The target was a DUF2188 domain-containing protein from unclassified Caudoviricetes.

Target sequence: MAKTVDALPTVETAPWRKYADGKAWQLDTQTDLDPPTTAAKARQAAYAWARRNGFQGSFRTDGEHTLYLEMHPAEAAGE

Starting antibody Fv, numbered sequentially along each chain: VH: EVQLLESGGDLIQPGGSLRLSCAASGVTLSKYAMSWVRQAPGKGLEWVSIIYLKGSTYYADSVKGRFTISRDNSKNTLYLQMHSLRAEDTAVYYCARGGRDYGMGVWGKGTTVTVSS VL: DIVMTQSPSFLSASVGDRVTITCRASQGIFEDLAWYQQKPGKAPKLLIQAASRLKSGVPSRFSGSGSGTEFTLTISSLQPEDFATYYCQQSFDKPYTFGQGTKVEIK

Predicted structure:
């Protein structure tokens, strides 16, 4: 089960980074994300984040509110 | 100059086992997602397996349970351990380096596996 | 599995022709599409990544376009060295499947 945040980040805290650990995650996009969003919009955002940060994975939706994701580094980031 | 060099391809009987190696130079393999891709004679390319930086592995359904991808970082070498080989596994096997741009930009020359009675 | 379908499977063309190869994905893959060139007896060579980004060192006569489910590789003026087989590959969802290939032949 994915975890929610208490407030929108005002600092460099990407909501997707905590799911980029190589494990498969199931997110309820109404309760696990803030603001709540659709699975389609969440998938697009997660995918865009993954591309920008050098991750590769799978991004699957089920209905309007369920996102499954799994992200792996495709190359060392140099950090 | 990055180079990948496969070895270990051979003629083998069905049911046999074989281990392919992919030696890398000019690049540290543990910094990249690495894949095996095969090509049967006269056929197209088929993705076989990938290993990610942290060691997670994935396989095409056609080889799942029979093939194991692994990496030895101290030798900078990628492996494909193949068991229960079948005639349809006959192919040239390539190792290929991925990256953040998702294309496989570096390929080895290939090693040939022939499975025949 | 995401099925990648190339069209045409074979293409006969003359030097100087504009060549277009299409790749269709069975579901949306955003821009996670690569194009490869392969000559007989050789390993594939990456031409285009992220649907439209030309790999360094690849001649500018090659271009890619598309997103979602429909993608196109274009060679603006075919050269003798471009007679080869071309493959598309998606990298959006495992397994990372290839198209069946398009063989480009002279004449």
């Amino acid at each position: 089960m994915a975890k929610t945040v208490d407030a929108l980040p005002t600092v460099e805290t990407a909501p997707w980074r905590k799911y980029a650990d190589g494990k498969a995650w199931q997110l309820d996009t109404q309760t696990d994300l803030d603001p709540p969003t659709t699975a389609a919009k969440a998938r697009q955002a997660a995918y865009a984040w993954a591309r920008r940060n050098g991750f590769q994975g799978s991004f699957r939706t089920d209905g309007e509110h369920t996102l499954y994701l799994e992200m792996h580094p495709a190359e060392a980031a140099g950090e | 100059e990055v180079q990948l060099l496969e070895s270990g391809g051979d003629l083998i009987q069905p049911g046999g086992s074989l281990r392919l190696s992919c030696a890398a130079s000019g690049v540290t393999l543990s910094k990249y997602a690495m894949s095996w891709v095969r090509q049967a004679p006269g056929k197209g390319l088929e993705w076989v397996s990938i290993i990610y930086l942290k060691g997670s592995t994935y396989y095409a359904d056609s080889v799942k349970g029979r093939f194991t991808i692994s990496r030895d970082n101290s030798k900078n070498t990628l492996y494909l351990q193949m068991h229960s080989l079948r005639a349809e596994d006959t192919a040239v096997y390539y190792c290929a380096r991925g990256g953040r741009d998702y294309g496989m930009g570096v390929w080895g020359k290939g090693t040939t596996v022939t499975v025949s009675s | 599995d995401i099925v990648m379908t190339q069209s045409p499977s074979f293409l006969s063309a003359s030097v100087g022709d504009r060549v277009t190869i299409t790749c269709r994905a069975s579901q949306g893959i955003f821009e996670d599409l690569a194009w490869y060139q392969q000559k007989p007896g050789k390993a594939p060579k990456l031409l285009i990544q992220a649907a439209s980004r030309l790999k360094s060192g690849v001649p500018s006569r090659f271009s890619g376009s598309g997103s979602g489910t429909e993608f196109t590789l274009t060679i603006s003026s075919l050269q003798p060295e471009d007679f080869a087989t071309y493959y598309c590959q998606q990298s959006f969802d495992k397994p990372y499947t290839f198209g069946q290939g398009t063989k480009v032949e002279i004449k």

All structures and effects on binding were predicted by computer, not measured.

## Variant 1: heavy-chain 31 and 54

Computationally, the binder carrying heavy-chain Lys31Arg and Lys54Ser bound more favorably than the starting design, and it became the current lead. Arg31 kept the lysine's backbone hydrogen bond and packing with target Ala76, and added a hydrogen bond to the backbone of target Gly78. Ser54 grazed target His72, where Lys54 had made no lasting contact. Arginine's extra hydrogen-bond donors may have suited this loop, but neither swap was tested alone.

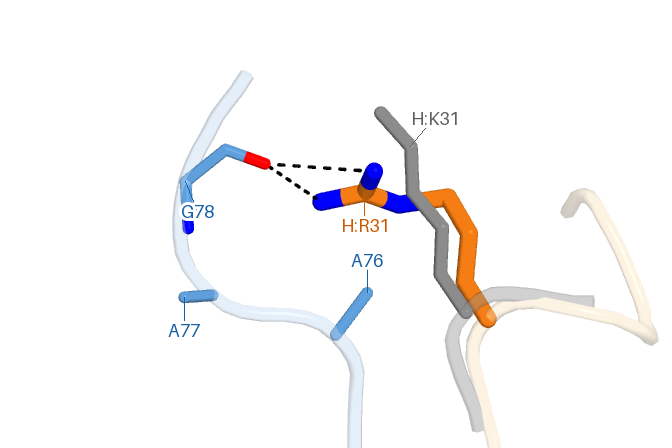
Heavy-chain Lys31Arg, with the old side chain gray, the new one orange, and target Ala76, Ala77 and Gly78 blue. Only one of the repeated predictions is pictured each time, with dashes for its possible hydrogen bonds; the text counts only contacts that most of the models share.

## Variant 2: heavy-chain 102, light-chain 30

With heavy-chain Tyr102Arg and light-chain Phe30Leu, the modelled complex appeared less stable than the current lead. Arg102 preserved the hydrogen bond to the backbone of target Phe55 and the packing against Gln56, but no longer lay against target Arg51, perhaps because like charges repel. The smaller Leu30 still met target Tyr47 but lost Gln44.

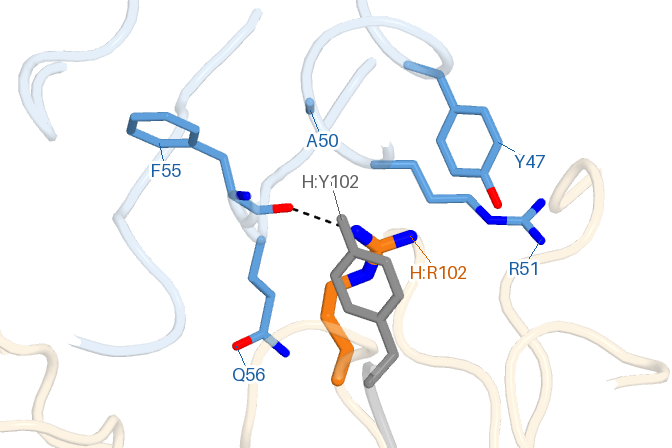
Heavy-chain Tyr102Arg beside target Arg51, Phe55 and Gln56.

## Variant 3: heavy-chain 52, light-chain 93

For heavy-chain Tyr52Leu with light-chain Asp93Ser, the predicted verdict was much weaker binding. The variant could not be placed reliably on the target, leaving only the old contacts as clues. Tyr52 had rested against target His72, while Asp93 had hydrogen-bonded to target Ser58 and formed a salt bridge with Arg60. Losing the ring, the negative charge or both could have been responsible.

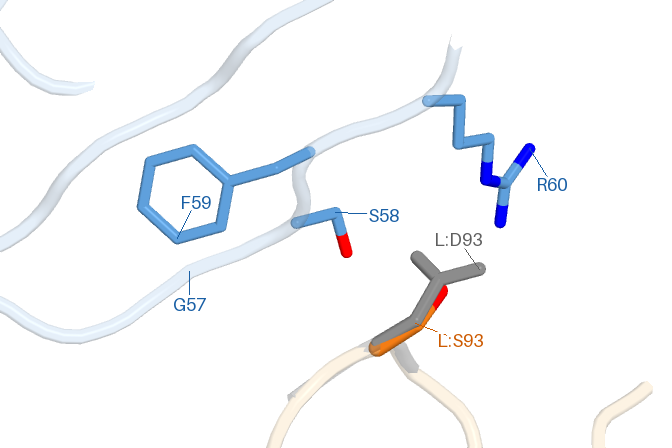
Light-chain Asp93Ser, overlaid on the earlier design's pose, near target Ser58 and Arg60.

## Variant 4: light-chain 30 and 92

Light-chain Phe30Ile and Phe92Ser were expected to weaken binding relative to the current lead. Ile30 still touched target Gln44 and Tyr47. Ser92, however, traded the ring's packing against target Arg43, Tyr47 and Phe59 for a hydrogen bond to Arg43, probably a poor exchange on so aromatic a surface. Elsewhere, the backbone of light-chain Gly28 bonded to target Arg43, and light-chain Arg53 came near the similarly charged target Arg51.

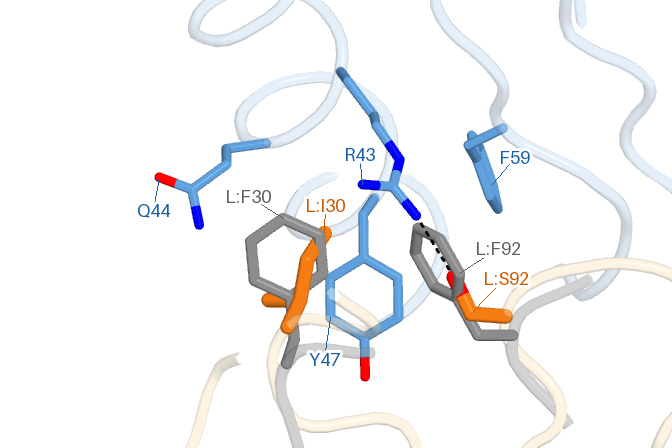
Light-chain Phe92Ser and Phe30Ile with target Arg43, Gln44, Tyr47 and Phe59.

## Variant 5: heavy-chain 31 and 56

Heavy-chain Arg31Tyr and Ser56His sharply weakened predicted binding, and no dependable structure emerged. Arg31 had held the target loop at Ala76 and Gly78, and Ser56 had only brushed target His72. Tyrosine may have served that loop poorly, or histidine may have crowded a spot that fitted serine.

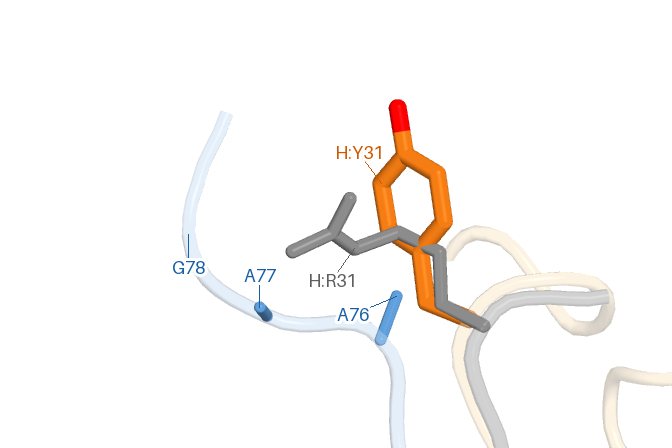
Heavy-chain Arg31Tyr, superimposed on the earlier design's pose, by target Ala76, Ala77 and Gly78.

## Variant 6: heavy-chain 102, light-chain 94

The binder carrying heavy-chain Tyr102Leu and light-chain Lys94Arg was computed to bind more favorably than the current lead, and both swaps were kept. Leu102 still packed against target Arg51 and Gln56 but gave up the hydrogen bond to the Phe55 backbone, suggesting that this bond was dispensable. Arg94 retained the salt bridge to target Glu70 and a hydrogen bond to Ser58, though not the backbone bond to Arg60. Light-chain Glu31 and Asp32 gained hydrogen bonds to target Tyr47, so the benefit may have been partly indirect.

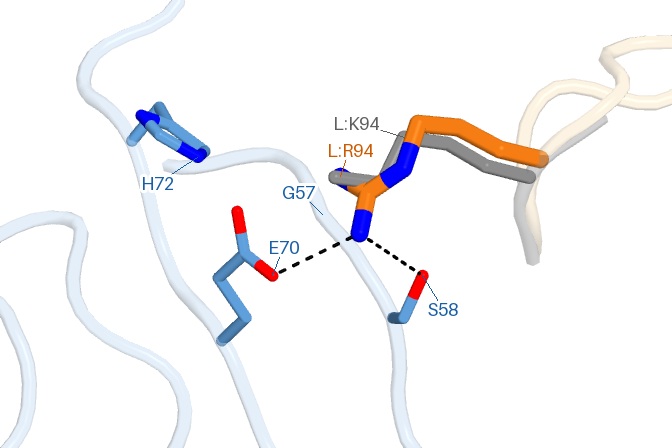
Light-chain Lys94Arg among target Ser58, Glu70 and His72.

## Variant 7: heavy-chain 52, light-chain 92

Carrying heavy-chain Tyr52Phe and light-chain Phe92Tyr, the modelled complex appeared about as stable as the current lead, which stayed in place. Both rings kept their packing, Phe52 against target Gln56 and His72, and Tyr92 against target Tyr47 and Phe59. Tyr92 added a hydrogen bond to the Phe59 backbone, and heavy-chain Tyr58 gained packing and a hydrogen bond with target His72. The extra contacts brought no evident net benefit.

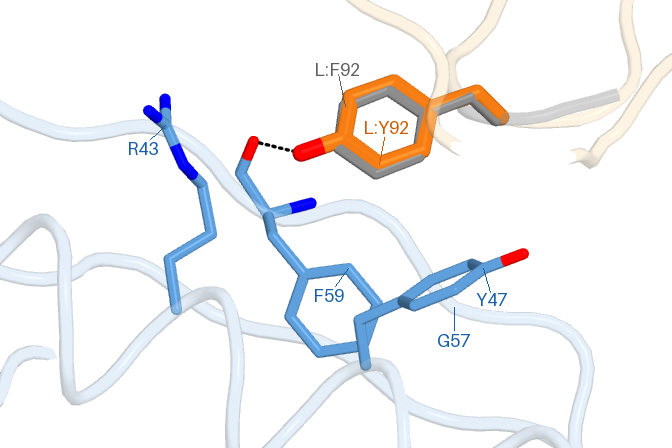
Light-chain Phe92Tyr next to target Tyr47 and Phe59.

## Variant 8: heavy-chain 101, light-chain 30

The computed verdict on heavy-chain Asp101Tyr with light-chain Phe30Ile was that binding worsened. Neither Asp101 nor Tyr101 touched the target consistently, and Ile30 met target Gln44 and Tyr47 as phenylalanine had, so direct contacts explained little. Nearby, light-chain Glu31 lost its hydrogen bond to target Tyr47, and light-chain Asp32 bonded to that residue through its backbone instead. This shift may have mattered, although other contacts were gained.

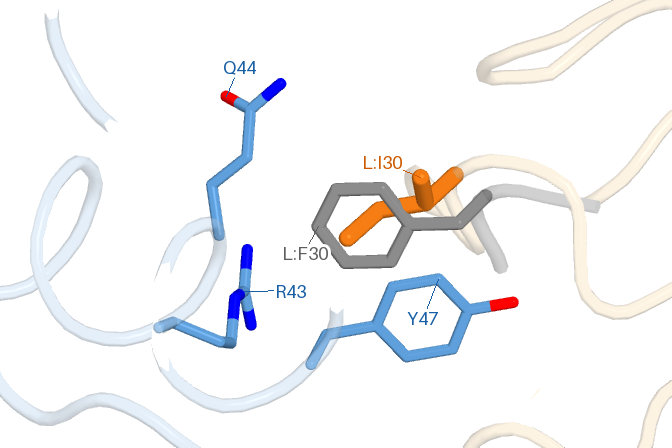
Light-chain Phe30Ile facing target Arg43, Gln44 and Tyr47.

## Variant 9: heavy-chain 52, light-chain 92

Heavy-chain Tyr52Arg and light-chain Phe92Leu were expected to weaken binding greatly, and the variant's position on the target was uncertain. The swaps removed the ring that had met target Gln56 and His72 and the ring that had met target Tyr47 and Phe59. A flexible, charged arginine and a branched leucine were plausibly poor substitutes for those flat surfaces.

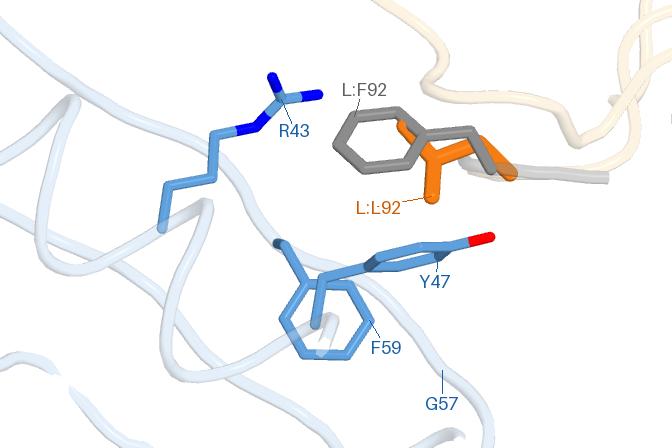
Light-chain Phe92Leu with target Arg43, Tyr47, Gly57 and Phe59.

## Variant 10: heavy-chain 31, light-chain 94

Heavy-chain Arg31Lys and light-chain Arg94Val severely reduced predicted binding, leaving no trustworthy model of the complex. In the current lead, Arg31 contacted target Ala76 and formed a salt bridge with Glu79, while Arg94 engaged target Ser58 and Glu70. Lys31 preserved the charge and had been accommodated in the starting design. Suspicion therefore fell more on Val94, which could not form a salt bridge, though its effect was not isolated.

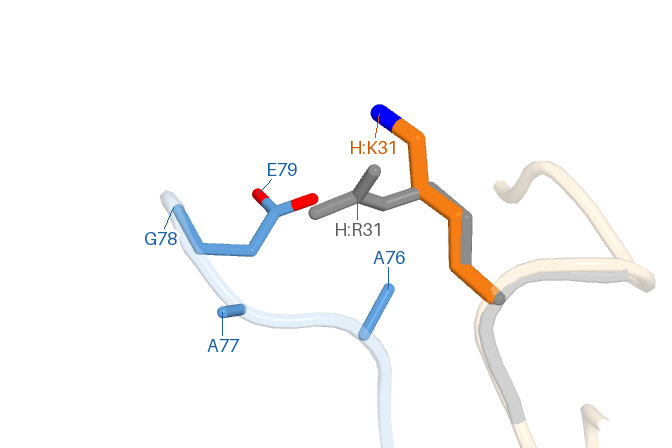
Heavy-chain Arg31Lys, placed on the earlier design's pose, near target Ala76 and Glu79.

## Variant 11: heavy-chain 52 and 102

Computationally, the binder carrying heavy-chain Tyr52Lys and Leu102Arg bound far less favorably than the current lead. Its new contacts could not be established. Lys52 removed the ring beside target Gln56 and His72, and Arg102 put a positive charge where leucine had lain against target Arg51. Repulsion there would also fit variant 2, but both variants included another swap.

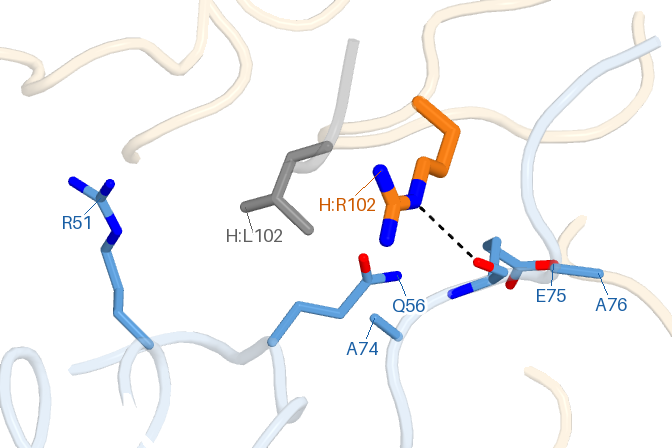
Heavy-chain Leu102Arg alongside target Arg51 and Gln56.

## Variant 12: heavy-chain 58, light-chain 92

With heavy-chain Tyr58Phe and light-chain Phe92Leu, the predicted complex appeared much less stable than the current lead, and its arrangement was unclear. Phe58 lacked the hydroxyl with which tyrosine could hydrogen-bond to target Glu70. Leu92 again took the ring away from target Tyr47 and Phe59. Because Leu92 had also accompanied a large loss in variant 9, the hydroxyl's own importance remained unsettled.

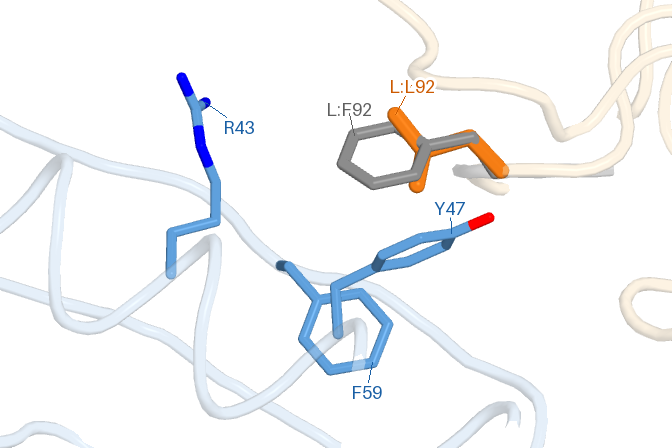
Light-chain Phe92Leu, overlaid on the earlier design's pose, by target Arg43, Tyr47 and Phe59.

## Variant 13: heavy-chain 53, light-chain 92

For heavy-chain Leu53Ser with light-chain Phe92Gln, the predicted verdict was far weaker binding. Leu53 had packed against target Pro73, Glu75 and Ala76, whereas serine only hydrogen-bonded to the Pro73 backbone. Gln92 likewise replaced packing against target Tyr47 and Phe59 with hydrogen bonds to Arg43 and the Phe59 backbone. Despite some gains elsewhere, heavy-chain Ala33 lost its backbone bond to target Ala74, and heavy-chain Arg100 let go of target Glu75. New polar contacts apparently could not repay these losses.

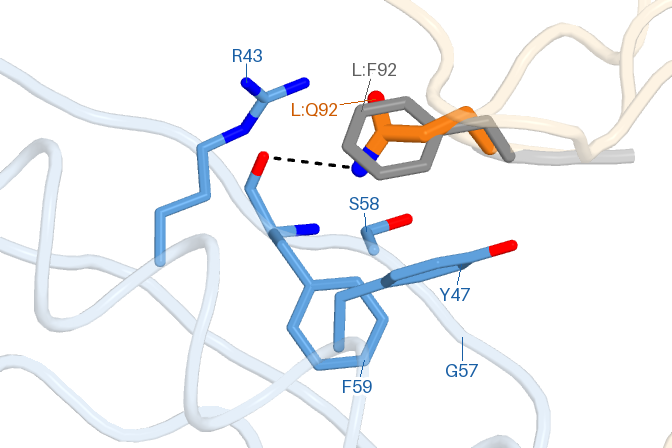
Light-chain Phe92Gln amid target Arg43, Tyr47 and Phe59.

## Variant 14: heavy-chain 52, light-chain 30

Heavy-chain Tyr52Phe and light-chain Phe30Met were expected to improve binding, and this variant became the current lead. Phe52 kept the packing against target Gln56 and His72, and Met30 kept that against target Gln44 and Tyr47. Heavy-chain Tyr58 gained packing and a hydrogen bond with target His72. Variant 7 had shared Phe52 and those gains without improving, which hinted that flexible methionine fitted the target helix better. Tyr92 could, however, have masked a benefit of Phe52 in that variant.

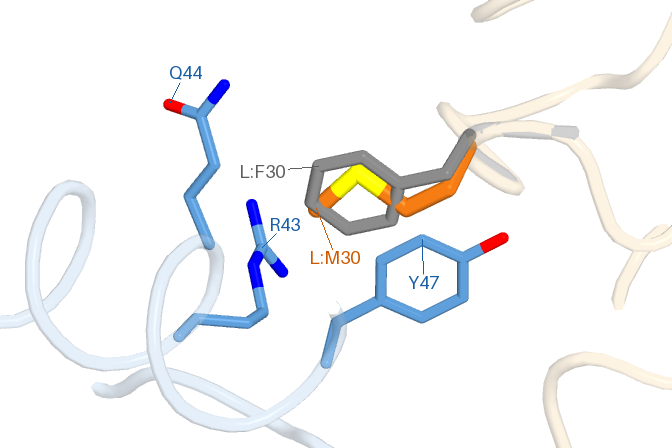
Light-chain Phe30Met beside target Arg43, Gln44 and Tyr47.

## Variant 15: heavy-chain 52, light-chain 91

Heavy-chain Phe52Leu and light-chain Ser91Gly greatly weakened computed binding, and no reliable placement was found. Leucine once more removed the ring facing target Gln56 and His72. Ser91 had only skimmed target Gln56 and Gly57, so the lost ring seemed the likelier cause, although glycine could also have loosened its own loop.

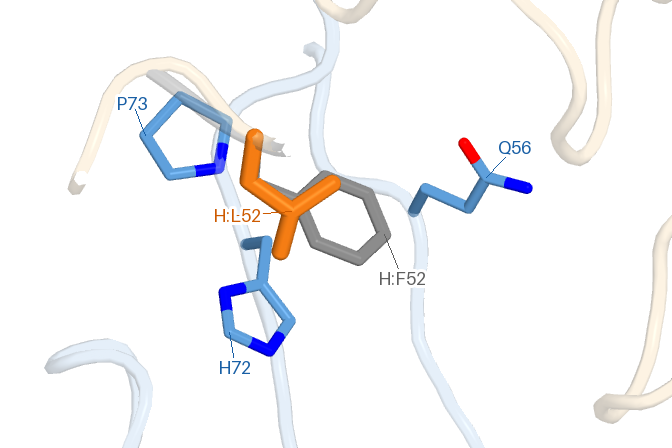
Heavy-chain Phe52Leu, superimposed on the earlier design's pose, with target Gln56, His72 and Pro73.

## Variant 16: heavy-chain 52, light-chain 96

The binder carrying heavy-chain Phe52Tyr and light-chain Tyr96Ser was predicted to bind less favorably than the current lead. Tyr52 still met target Gln56 and His72, but Ser96 lost the faint contact that Tyr96 had made with Gln56. Heavy-chain Tyr58 also parted from target His72, and heavy-chain Leu53 from target Pro73. The restored hydroxyl may have disturbed its neighbors, or Tyr96 may have been supporting the surrounding loops.

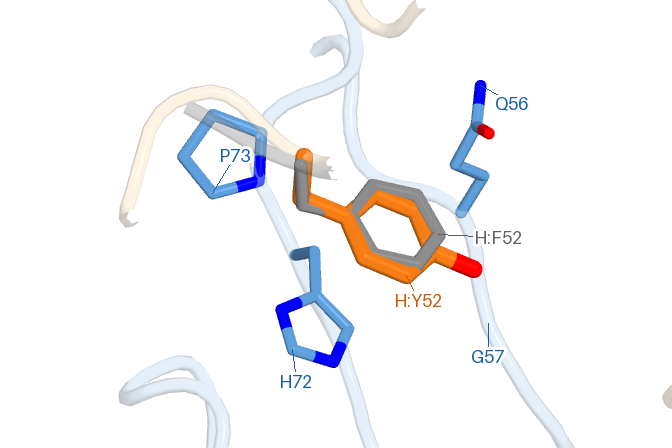
Heavy-chain Phe52Tyr near target Gln56, His72 and Pro73.

## Variant 17: heavy-chain 52 and 58

Carrying heavy-chain Phe52Arg and Tyr58Arg, the modelled complex appeared far less stable than the current lead, with no well-defined geometry. Both rings had packed against target His72, and Tyr58 had hydrogen-bonded to it and to target Glu70. Arginine could in principle pair with that glutamate, but any such attraction seemingly failed to make up for the rings.

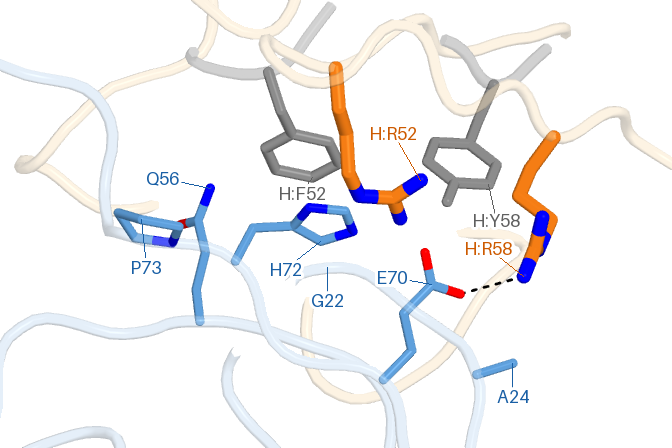
Heavy-chain Phe52Arg and Tyr58Arg with target Gln56, Glu70 and His72.

## What the predictions favored

The best design was variant 14, predicted to bind far better than the start, with moderate confidence in its modelled interface. It carried heavy-chain Lys31Arg, Tyr52Phe, Lys54Ser and Tyr102Leu, and light-chain Phe30Met and Lys94Arg.

Final sequence: VH: EVQLLESGGDLIQPGGSLRLSCAASGVTLSRYAMSWVRQAPGKGLEWVSIIFLSGSTYYADSVKGRFTISRDNSKNTLYLQMHSLRAEDTAVYYCARGGRDLGMGVWGKGTTVTVSS VL: DIVMTQSPSFLSASVGDRVTITCRASQGIMEDLAWYQQKPGKAPKLLIQAASRLKSGVPSRFSGSGSGTEFTLTISSLQPEDFATYYCQQSFDRPYTFGQGTKVEIK

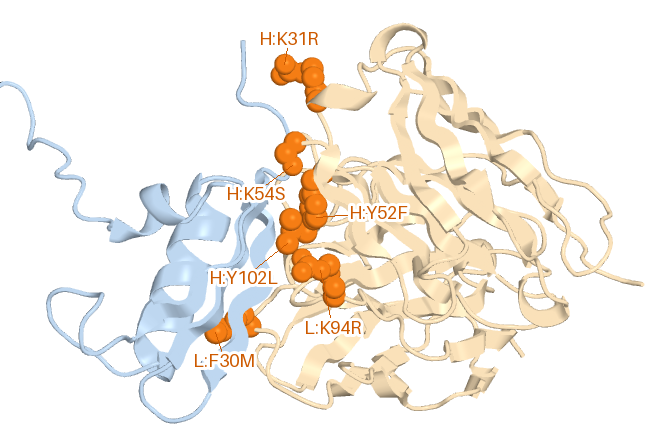
The final complex, with the target pale blue, the binder pale orange, and side chains that differ from the start as orange spheres.

Because swaps always came in pairs, preferences at single positions remained inferences. The predictions most consistently favored aromatic rings at heavy-chain 52, against target Gln56 and His72, and at light-chain 92, against target Tyr47 and Phe59. Every variant lacking either ring fared worse. Around these, they favored nonpolar packing: heavy-chain Leu53 on the target loop from Pro73 to Ala76, heavy-chain Leu102 against target Arg51 and Gln56, and light-chain Met30 against target Gln44 and Tyr47.

The favored charges complemented the target's, with light-chain Asp32 and heavy-chain Asp101 opposite target Arg51, light-chain Asp93 opposite target Arg60, and light-chain Arg94 opposite target Glu70. Heavy-chain Tyr58 hydrogen-bonded to target Glu70 and His72, while heavy-chain Arg31, Ala33 and Arg100 held the target's C-terminal loop, largely through backbone hydrogen bonds. The predictions argued against removing those charges, placing arginine at heavy-chain 102, using leucine or isoleucine at light-chain 30, and trading a well-packed side chain for a polar one merely to gain a hydrogen bond.